A patch of tyrosines, methionine, valine and proline, bordered by lysines and glutamates, poses a mixed chemical problem: a binder must cover oily surface while accommodating hydroxyls and charges. This patch belongs to an iron chaperone from Allomuricauda, and the binder is a 76-residue helical miniprotein. Nothing here is measured; structures and outcomes alike come from computational prediction.

Target sequence: MDKKKFKTVDAYFQSVPKHALERMEIIRKTLKEVAPLAEEVISYNMPALRYHGILMYYAAYEKHIGFYAVPSTHKNFSKELSSYKTGKGSVQFPHDQDFPLELIKRMAAFRYQEKLDEVSG

Starting binder: QSIIEEAYDIIAEEFKEDGKTIKLTKKEVIEYLEFYVEIIKQQFEVASRKEIIKKALERIMEIAAEEGLEFNPKDN

In silico complex, binder last:
């Protein structure tokens, strides 16, 4: 059986379960606003933003949204992420808890600015 | 030997043999390996150990290229 593969972020969003769709649409909009020079791509079969390399990834799962903003970002926000399940550059935002959109904005802005500083030299 | 240790040994040997350096420290390389192995395991549920390592190393090589590091990959 072939694995479901997405070629575009729009195609990915067609598969997002109804209970996750509102938050996923809000994340998508917020990340595009925060990182206006980045393009939307699919990487590792999930939505990502790219500007001179990958900035961050996000994905819908049954019980949470996964947000992957690379290790440097995660370390910078480690105190604010302490109440969530985290990996080395990942965090889980449960659907049944408040959605921390302002935190997501700040993490994304940090990562985007980090990349802008690298390329504007 | 963990997946992370095996992947690190592969890329470290490749750079050592070519005489090239990367801008990333060992700690940073390990952090990126941990990050991408986690993503790959989540996104490719049935991937074998070798597939996980291959995908992670491919991404690390892309990061090295994006950072302006030069290295000549060999058949390893």
């Amino acid at each position: 059986m072939d694995k479901k593969k997405f070629k575009t972020v729009d195609a990915y969003f067609q598969s997002v379960p109804k209970h996750a769709l509102e938050r996923m649409e809000i994340i998508r909009k917020t990340l595009k606003e925060v990182a206006p020079l980045a393009e939307e791509v699919i990487s590792y079969n999930m939505p990502a933003l790219r500007y001179h390399g990958i900035l961050m990834y996000y994905a819908a799962y049954e019980k949470h949204i996964g947000f992957y903003a690379v290790p440097s970002t995660h370390k910078n926000f480690s105190k604010e992420l302490s109440s969530y399940k985290t990996g080395k550059g990942s965090v889980q935002f449960p659907h049944d808890q408040d959605f921390p959109l302002e935190l997501i904005k700040r993490m994304a802005a940090f990562r985007y600015q980090e990349k802008l500083d690298e390329v504007s030299g | 030997q963990s997946i992370i240790e095996e992947a690190y040994d592969i890329i470290a040997e490749e750079f050592k043999e070519d005489g090239k350096t990367i801008k990333l420290t060992k700690k940073e390389v390990i952090e990126y390996l941990e990050f991408y192995v986690e993503i790959i395991k989540q996104q490719f549920e049935v991937a074998s150990r070798k597939e996980i390592i291959k995908k992670a190393l491919e991404r690390i090589m892309e990061i090295a290229a994006e950072e302006g590091l030069e290295f000549n990959p060999k058949d390893n």

Every swap is in the binder. Each variant is built on and compared with the reference, the best design so far.

## Variant 1

Problem: How do E31W, E34D and F35I, all in helix 2, affect the design?

Solution: They are predicted to be harmful. In the reference, Glu31 and Glu34 form salt bridges with target Lys75 and Lys88, while Phe35 nestles among target Tyr57, Tyr68, Val70, Pro71 and Gly89. The variant cannot be placed reliably, perhaps because it loses both a charge and a ring.

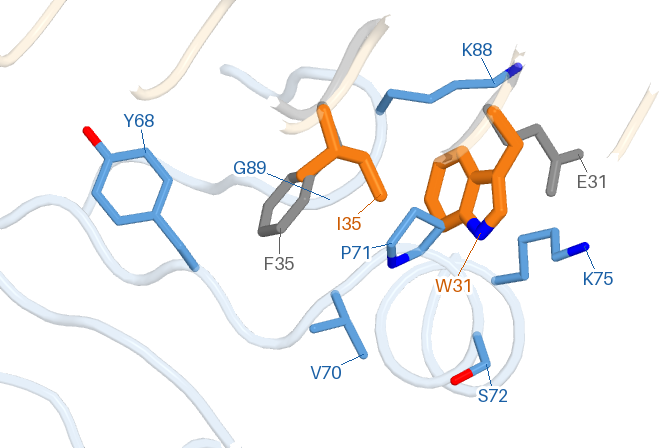
E31W and F35I (old side chains gray, new orange) with target Tyr68, Pro71 and Lys75 (blue). Throughout, dashed lines are the polar contacts of just the one model drawn; the description keeps to bonds found in a majority of the models.

## Variant 2

Problem: What follows from the loop swaps L69N and E70K?

Solution: The pair is predicted to be helpful and enters the reference. Neither position holds a steady target contact before or after. Elsewhere, binder Tyr32 gains packing against target Val70 and binder Tyr36 loses its hydrogen bond to target Tyr57, leaving the improvement unexplained.

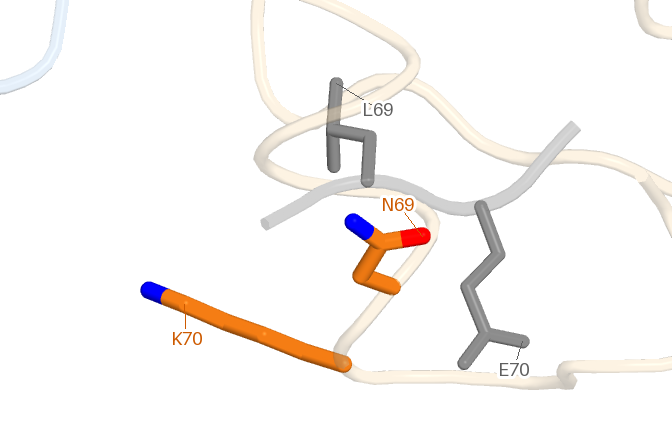
L69N and E70K, with no target residue near enough to draw.

## Variant 3

Problem: What if Y36I and I39E in helix 2 accompany K55E in helix 3?

Solution: This is predicted to be very harmful, and no dependable pose emerges. Binder Ile39 ordinarily lies against target Tyr44, Met46, Tyr57 and Tyr68, with binder Tyr36 sharing two of those tyrosines. Burying a carboxylate there is probably costly, although the other swaps may contribute.

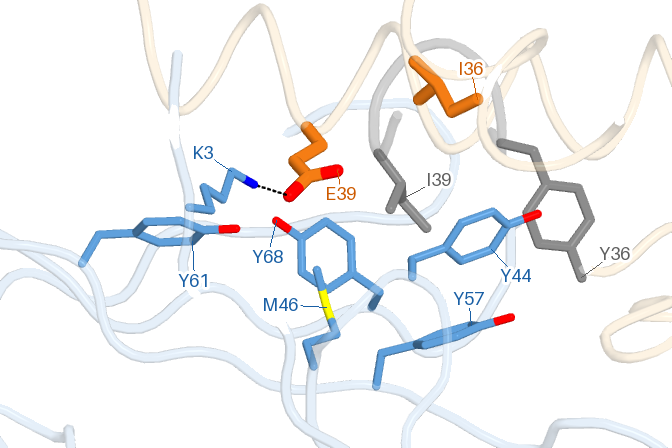
I39E and Y36I with target Tyr44, Met46, Tyr57 and Tyr68.

## Variant 4

Problem: How does the design fare with Q43L in helix 2, A56Y in helix 3 and E66H in a loop?

Solution: The prediction is that they are harmful. Leucine cannot make the hydrogen bonds from binder Gln43 to target Tyr61 and the Tyr44 backbone, while binder Ala56 and Glu66 only graze the target. With the new pose uncertain, blame cannot be assigned.

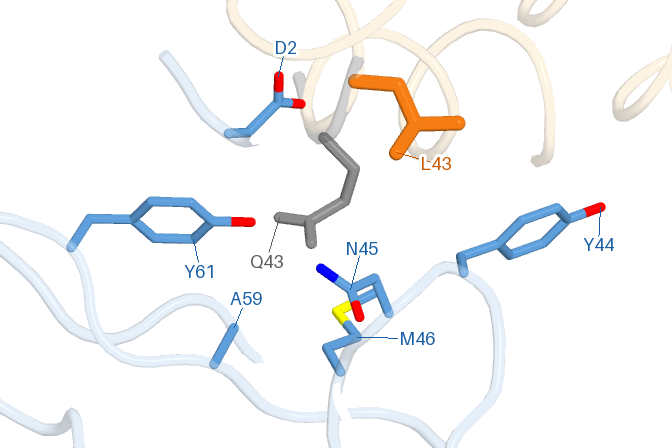
Q43L with target Tyr44, Met46 and Tyr61.

## Variant 5

Problem: F35Q and I39F move a phenyl ring one turn along helix 2. What results?

Solution: The move is predicted to be strongly harmful, leaving the binder without a credible placement. Polar glutamine probably replaces Phe35 poorly beside target Val70 and Pro71, and a ring may crowd the space that binder Ile39 fills.

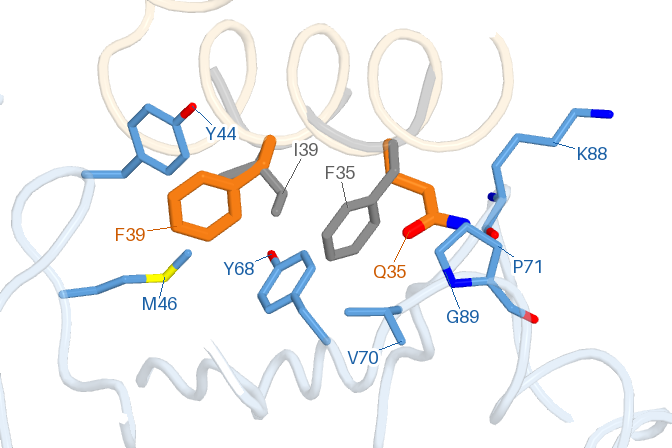
F35Q and I39F with target Met46, Tyr68, Val70 and Pro71.

## Variant 6

Problem: What do Y36M and E38N in helix 2 do alongside R59I in helix 3?

Solution: Together they are predicted to be very harmful. In the reference, Tyr36 touches target Tyr44 and Tyr57, Glu38 hydrogen-bonds to target Ser90 and the Lys88 backbone, and Arg59 bonds to target Ser43. Disturbing all three may explain why no trustworthy pose remains.

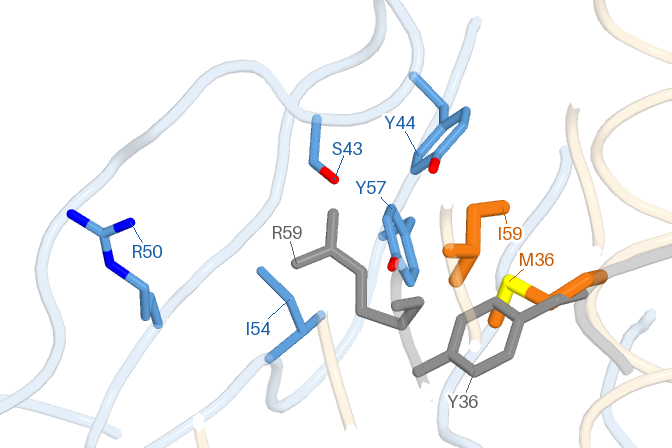
R59I and Y36M with target Ser43, Tyr44 and Tyr57.

## Variant 7

Problem: What is the effect of I39V with the loop swap E66K?

Solution: It is predicted to be harmful, and the pose becomes uncertain. Valine, one carbon smaller, may underfill the space between target Met46 and the tyrosines. The charge reversal could also matter, though binder Glu66 only brushes target His52 and Gly53.

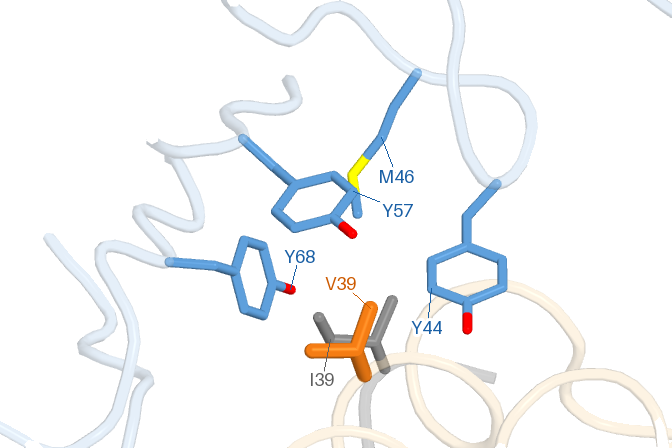
I39V with target Tyr44, Met46, Tyr57 and Tyr68.

## Variant 8

Problem: How do F35H and the loop swap E45W compare with the reference?

Solution: They are predicted to be severely harmful, with no convincing pose. Binder Glu45 makes only glancing contact with target Met1, so suspicion falls on histidine, which is smaller and more polar than the well-packed Phe35. Neither swap is tested alone, however.

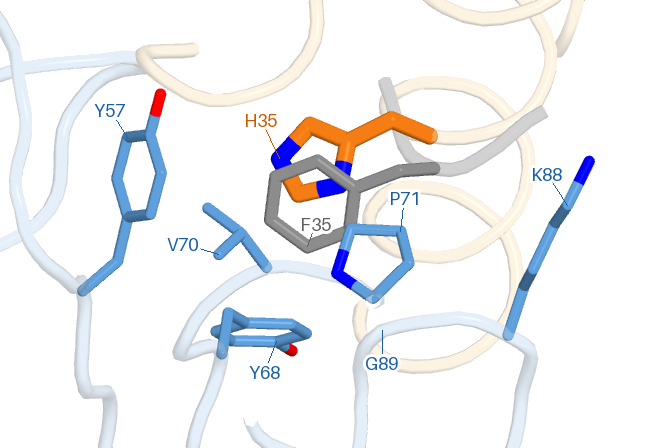
F35H with target Tyr57, Tyr68, Val70 and Pro71.

## Variant 9

Problem: What happens with F35W and the loop swap V46N?

Solution: This combination is predicted to be helpful and becomes the reference. Binder Trp35 keeps phenylalanine's partners, reaches target Ala69 and hydrogen-bonds to the target Gly89 backbone. Its larger ring and NH donor plausibly explain the gain, though V46N may contribute without steady contact.

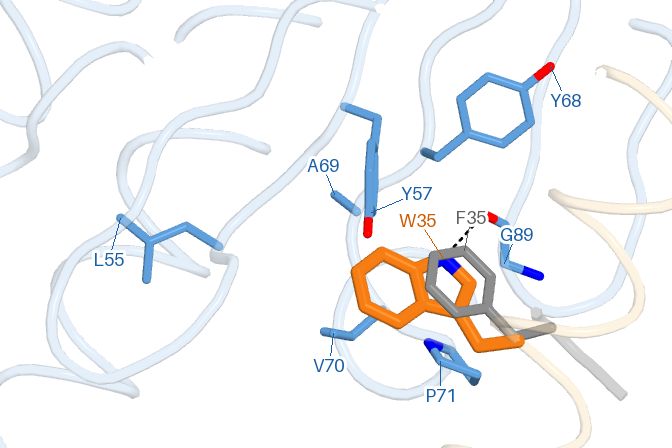
F35W with target Tyr57, Tyr68, Ala69 and Gly89.

## Variant 10

Problem: Where do W35F and Q43V, both in helix 2, leave the design?

Solution: They are predicted to be harmful. Binder Phe35 gives up the contact with target Ala69 and the bond to Gly89. Binder Val43 rests on target Met46 but lacks glutamine's bonds to target Tyr61 and the Tyr44 and Asn45 backbone. In this pose, the new packing apparently fails to compensate.

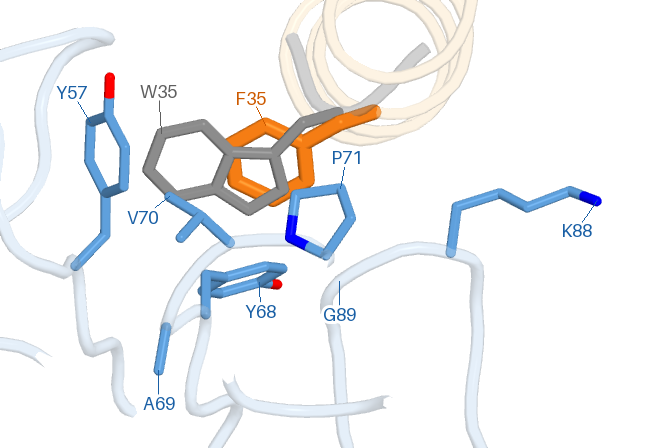
W35F with target Tyr68, Ala69 and Gly89.

## Variant 11

Problem: What if W35F comes with Y36F and K55I?

Solution: The trio is predicted to be very harmful, and the binder's position is unresolved. Binder residue 35 loses its hydrogen-bond donor and residue 36 its hydroxyl. Binder Lys55 bonds to target Tyr44 through its backbone, which isoleucine also has, so the contacts hardly explain so large a drop.

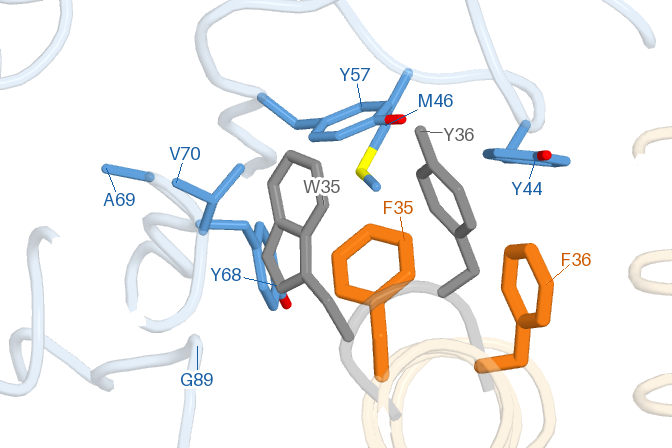
W35F and Y36F with target Tyr44, Tyr57 and Gly89.

## Variant 12

Problem: What does I3E in helix 1 yield together with W35F and Q43V?

Solution: These swaps are predicted to be helpful, and all three carry forward. The pose shifts: binder Val43 meets target Tyr44, binder Glu28 pairs with target Lys75, and binder Phe35 stays in its pocket without the Gly89 bond. Only I3E distinguishes this from variant 10, so it makes the difference, presumably indirectly, since it has no steady target contact.

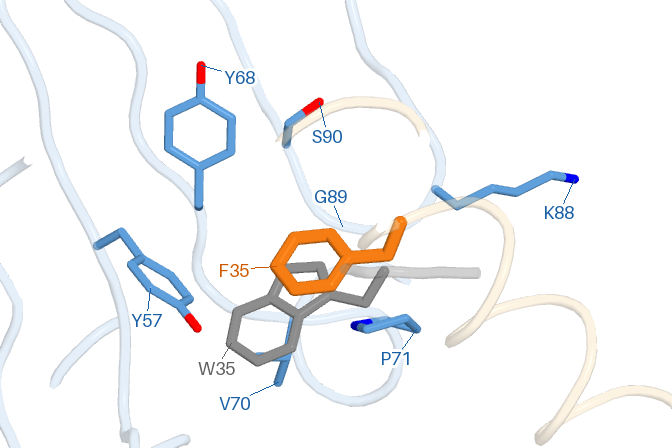
W35F with target Tyr57, Tyr68, Pro71 and Gly89.

## Variant 13

Problem: How do Y32V in helix 2 and the loop swap N69Y turn out?

Solution: They are predicted to be highly harmful. Binder Tyr32 covers target Val70 and Pro71, and binder Asn69 now hydrogen-bonds to the target Glu118 backbone. Neither replacement keeps a lasting contact; valine is probably too short, and tyrosine may not match asparagine's geometry.

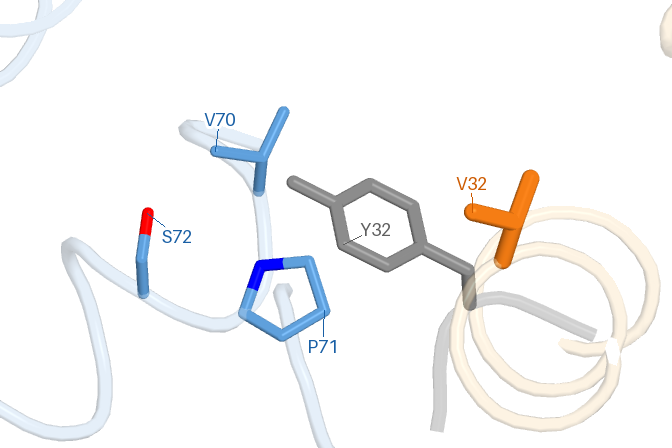
Y32V with target Val70, Pro71 and Ser72.

## Variant 14

Problem: What comes of E38D in helix 2 with R59E in helix 3?

Solution: A very harmful effect is predicted. Binder Asp38, apparently too short, loses the hydrogen bond to target Ser90. Binder Glu59 still touches target Tyr44 and adds a bond to it, but the salt bridge from binder Glu28 to target Lys75 disappears. Either swap could be responsible.

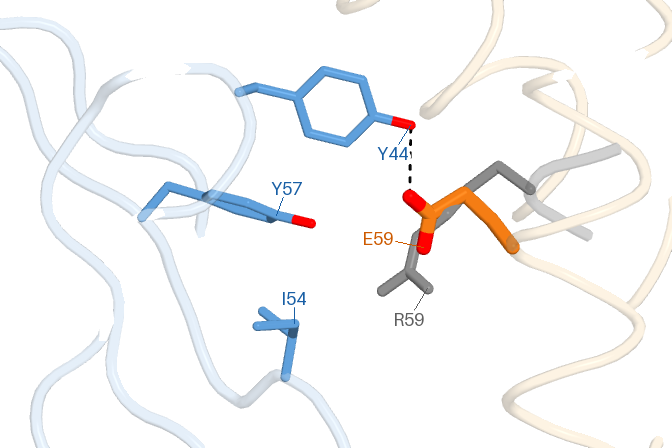
R59E with target Tyr44, Ile54 and Tyr57.

## Variant 15

Problem: What do I52L and R59I, both in helix 3, change?

Solution: They are predicted to be helpful and join the reference. Binder Ile59 packs against target Tyr44 as arginine does, perhaps benefiting from being uncharged, while residue 52 has no steady contact either way. R59I also appears in variant 6, so accompanying swaps and pose seem to matter.

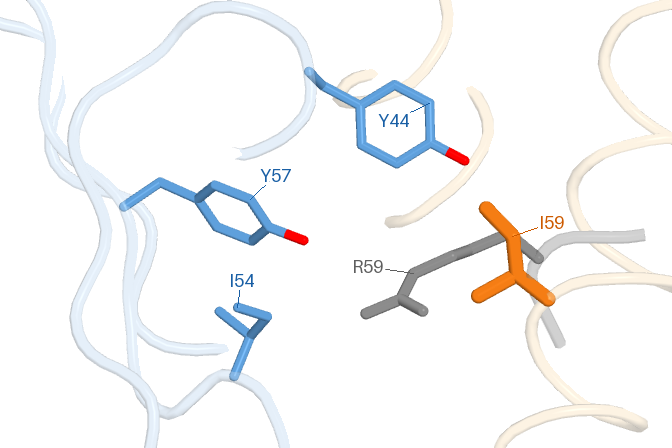
R59I with target Tyr44, Ile54 and Tyr57.

## Variant 16

Problem: What is the result of Q42E and V43Q in helix 2?

Solution: The pair is predicted to be very harmful. Binder Gln43 regains its bond to the target Tyr44 backbone, but binder Glu42 loses glutamine's bond to target Tyr61 and its packing on Met46. A charge in this partly covered spot is a plausible, untested cause.

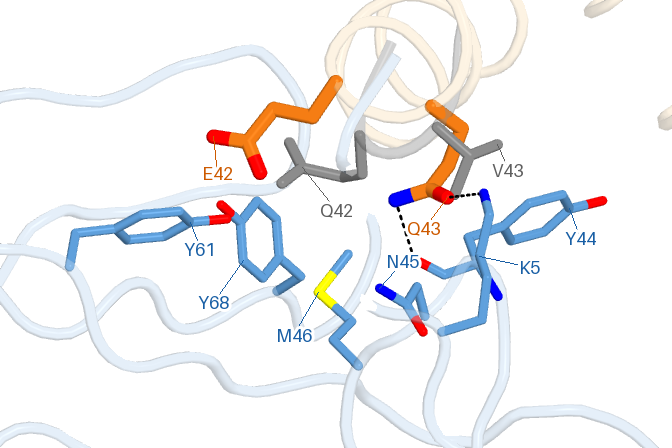
Q42E and V43Q with target Tyr44, Met46 and Tyr61.

## What the target wants

Variant 15 is the best overall and is predicted to be far better than the start. It carries I3E, Q43V, V46N, I52L, R59I, L69N and E70K.

Final binder: QSEIEEAYDIIAEEFKEDGKTIKLTKKEVIEYLEFYVEIIKQVFENASRKELIKKALEIIMEIAAEEGNKFNPKDN

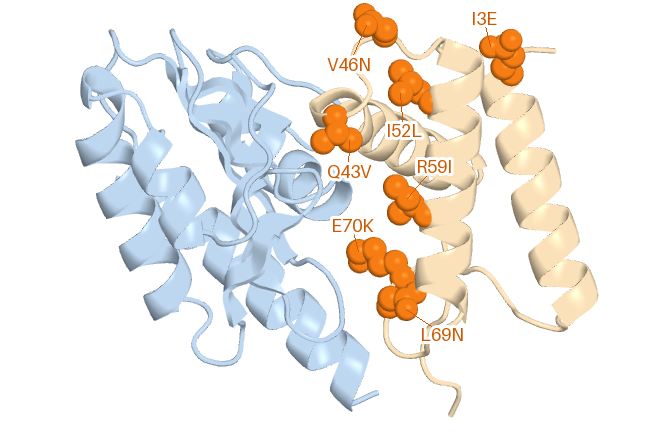
The final complex, with the target pale blue, the binder pale orange and side chains changed from the start as orange spheres.

The predictions favor an interface centered on binder helix 2, with phenylalanine or tryptophan at 35, isoleucine at 39 and tyrosine at 32. In the final pose, binder Ile40, Val43 and Ile59 give target Tyr44 a nonpolar cover, though preferences at 43 and 59 appear to depend on context.

Around this core, they favor polar side chains with reach: binder Glu38 for target Ser90, neutral Gln42 for target Tyr61, Glu28 and Glu31 for target Lys75, and Lys70 for target Glu114 and Glu118. Judging from combined swaps, they disfavor smaller or more polar replacements for Phe35, a change of size or charge at 39, shorter side chains at 32 and 38, and an acid at 42.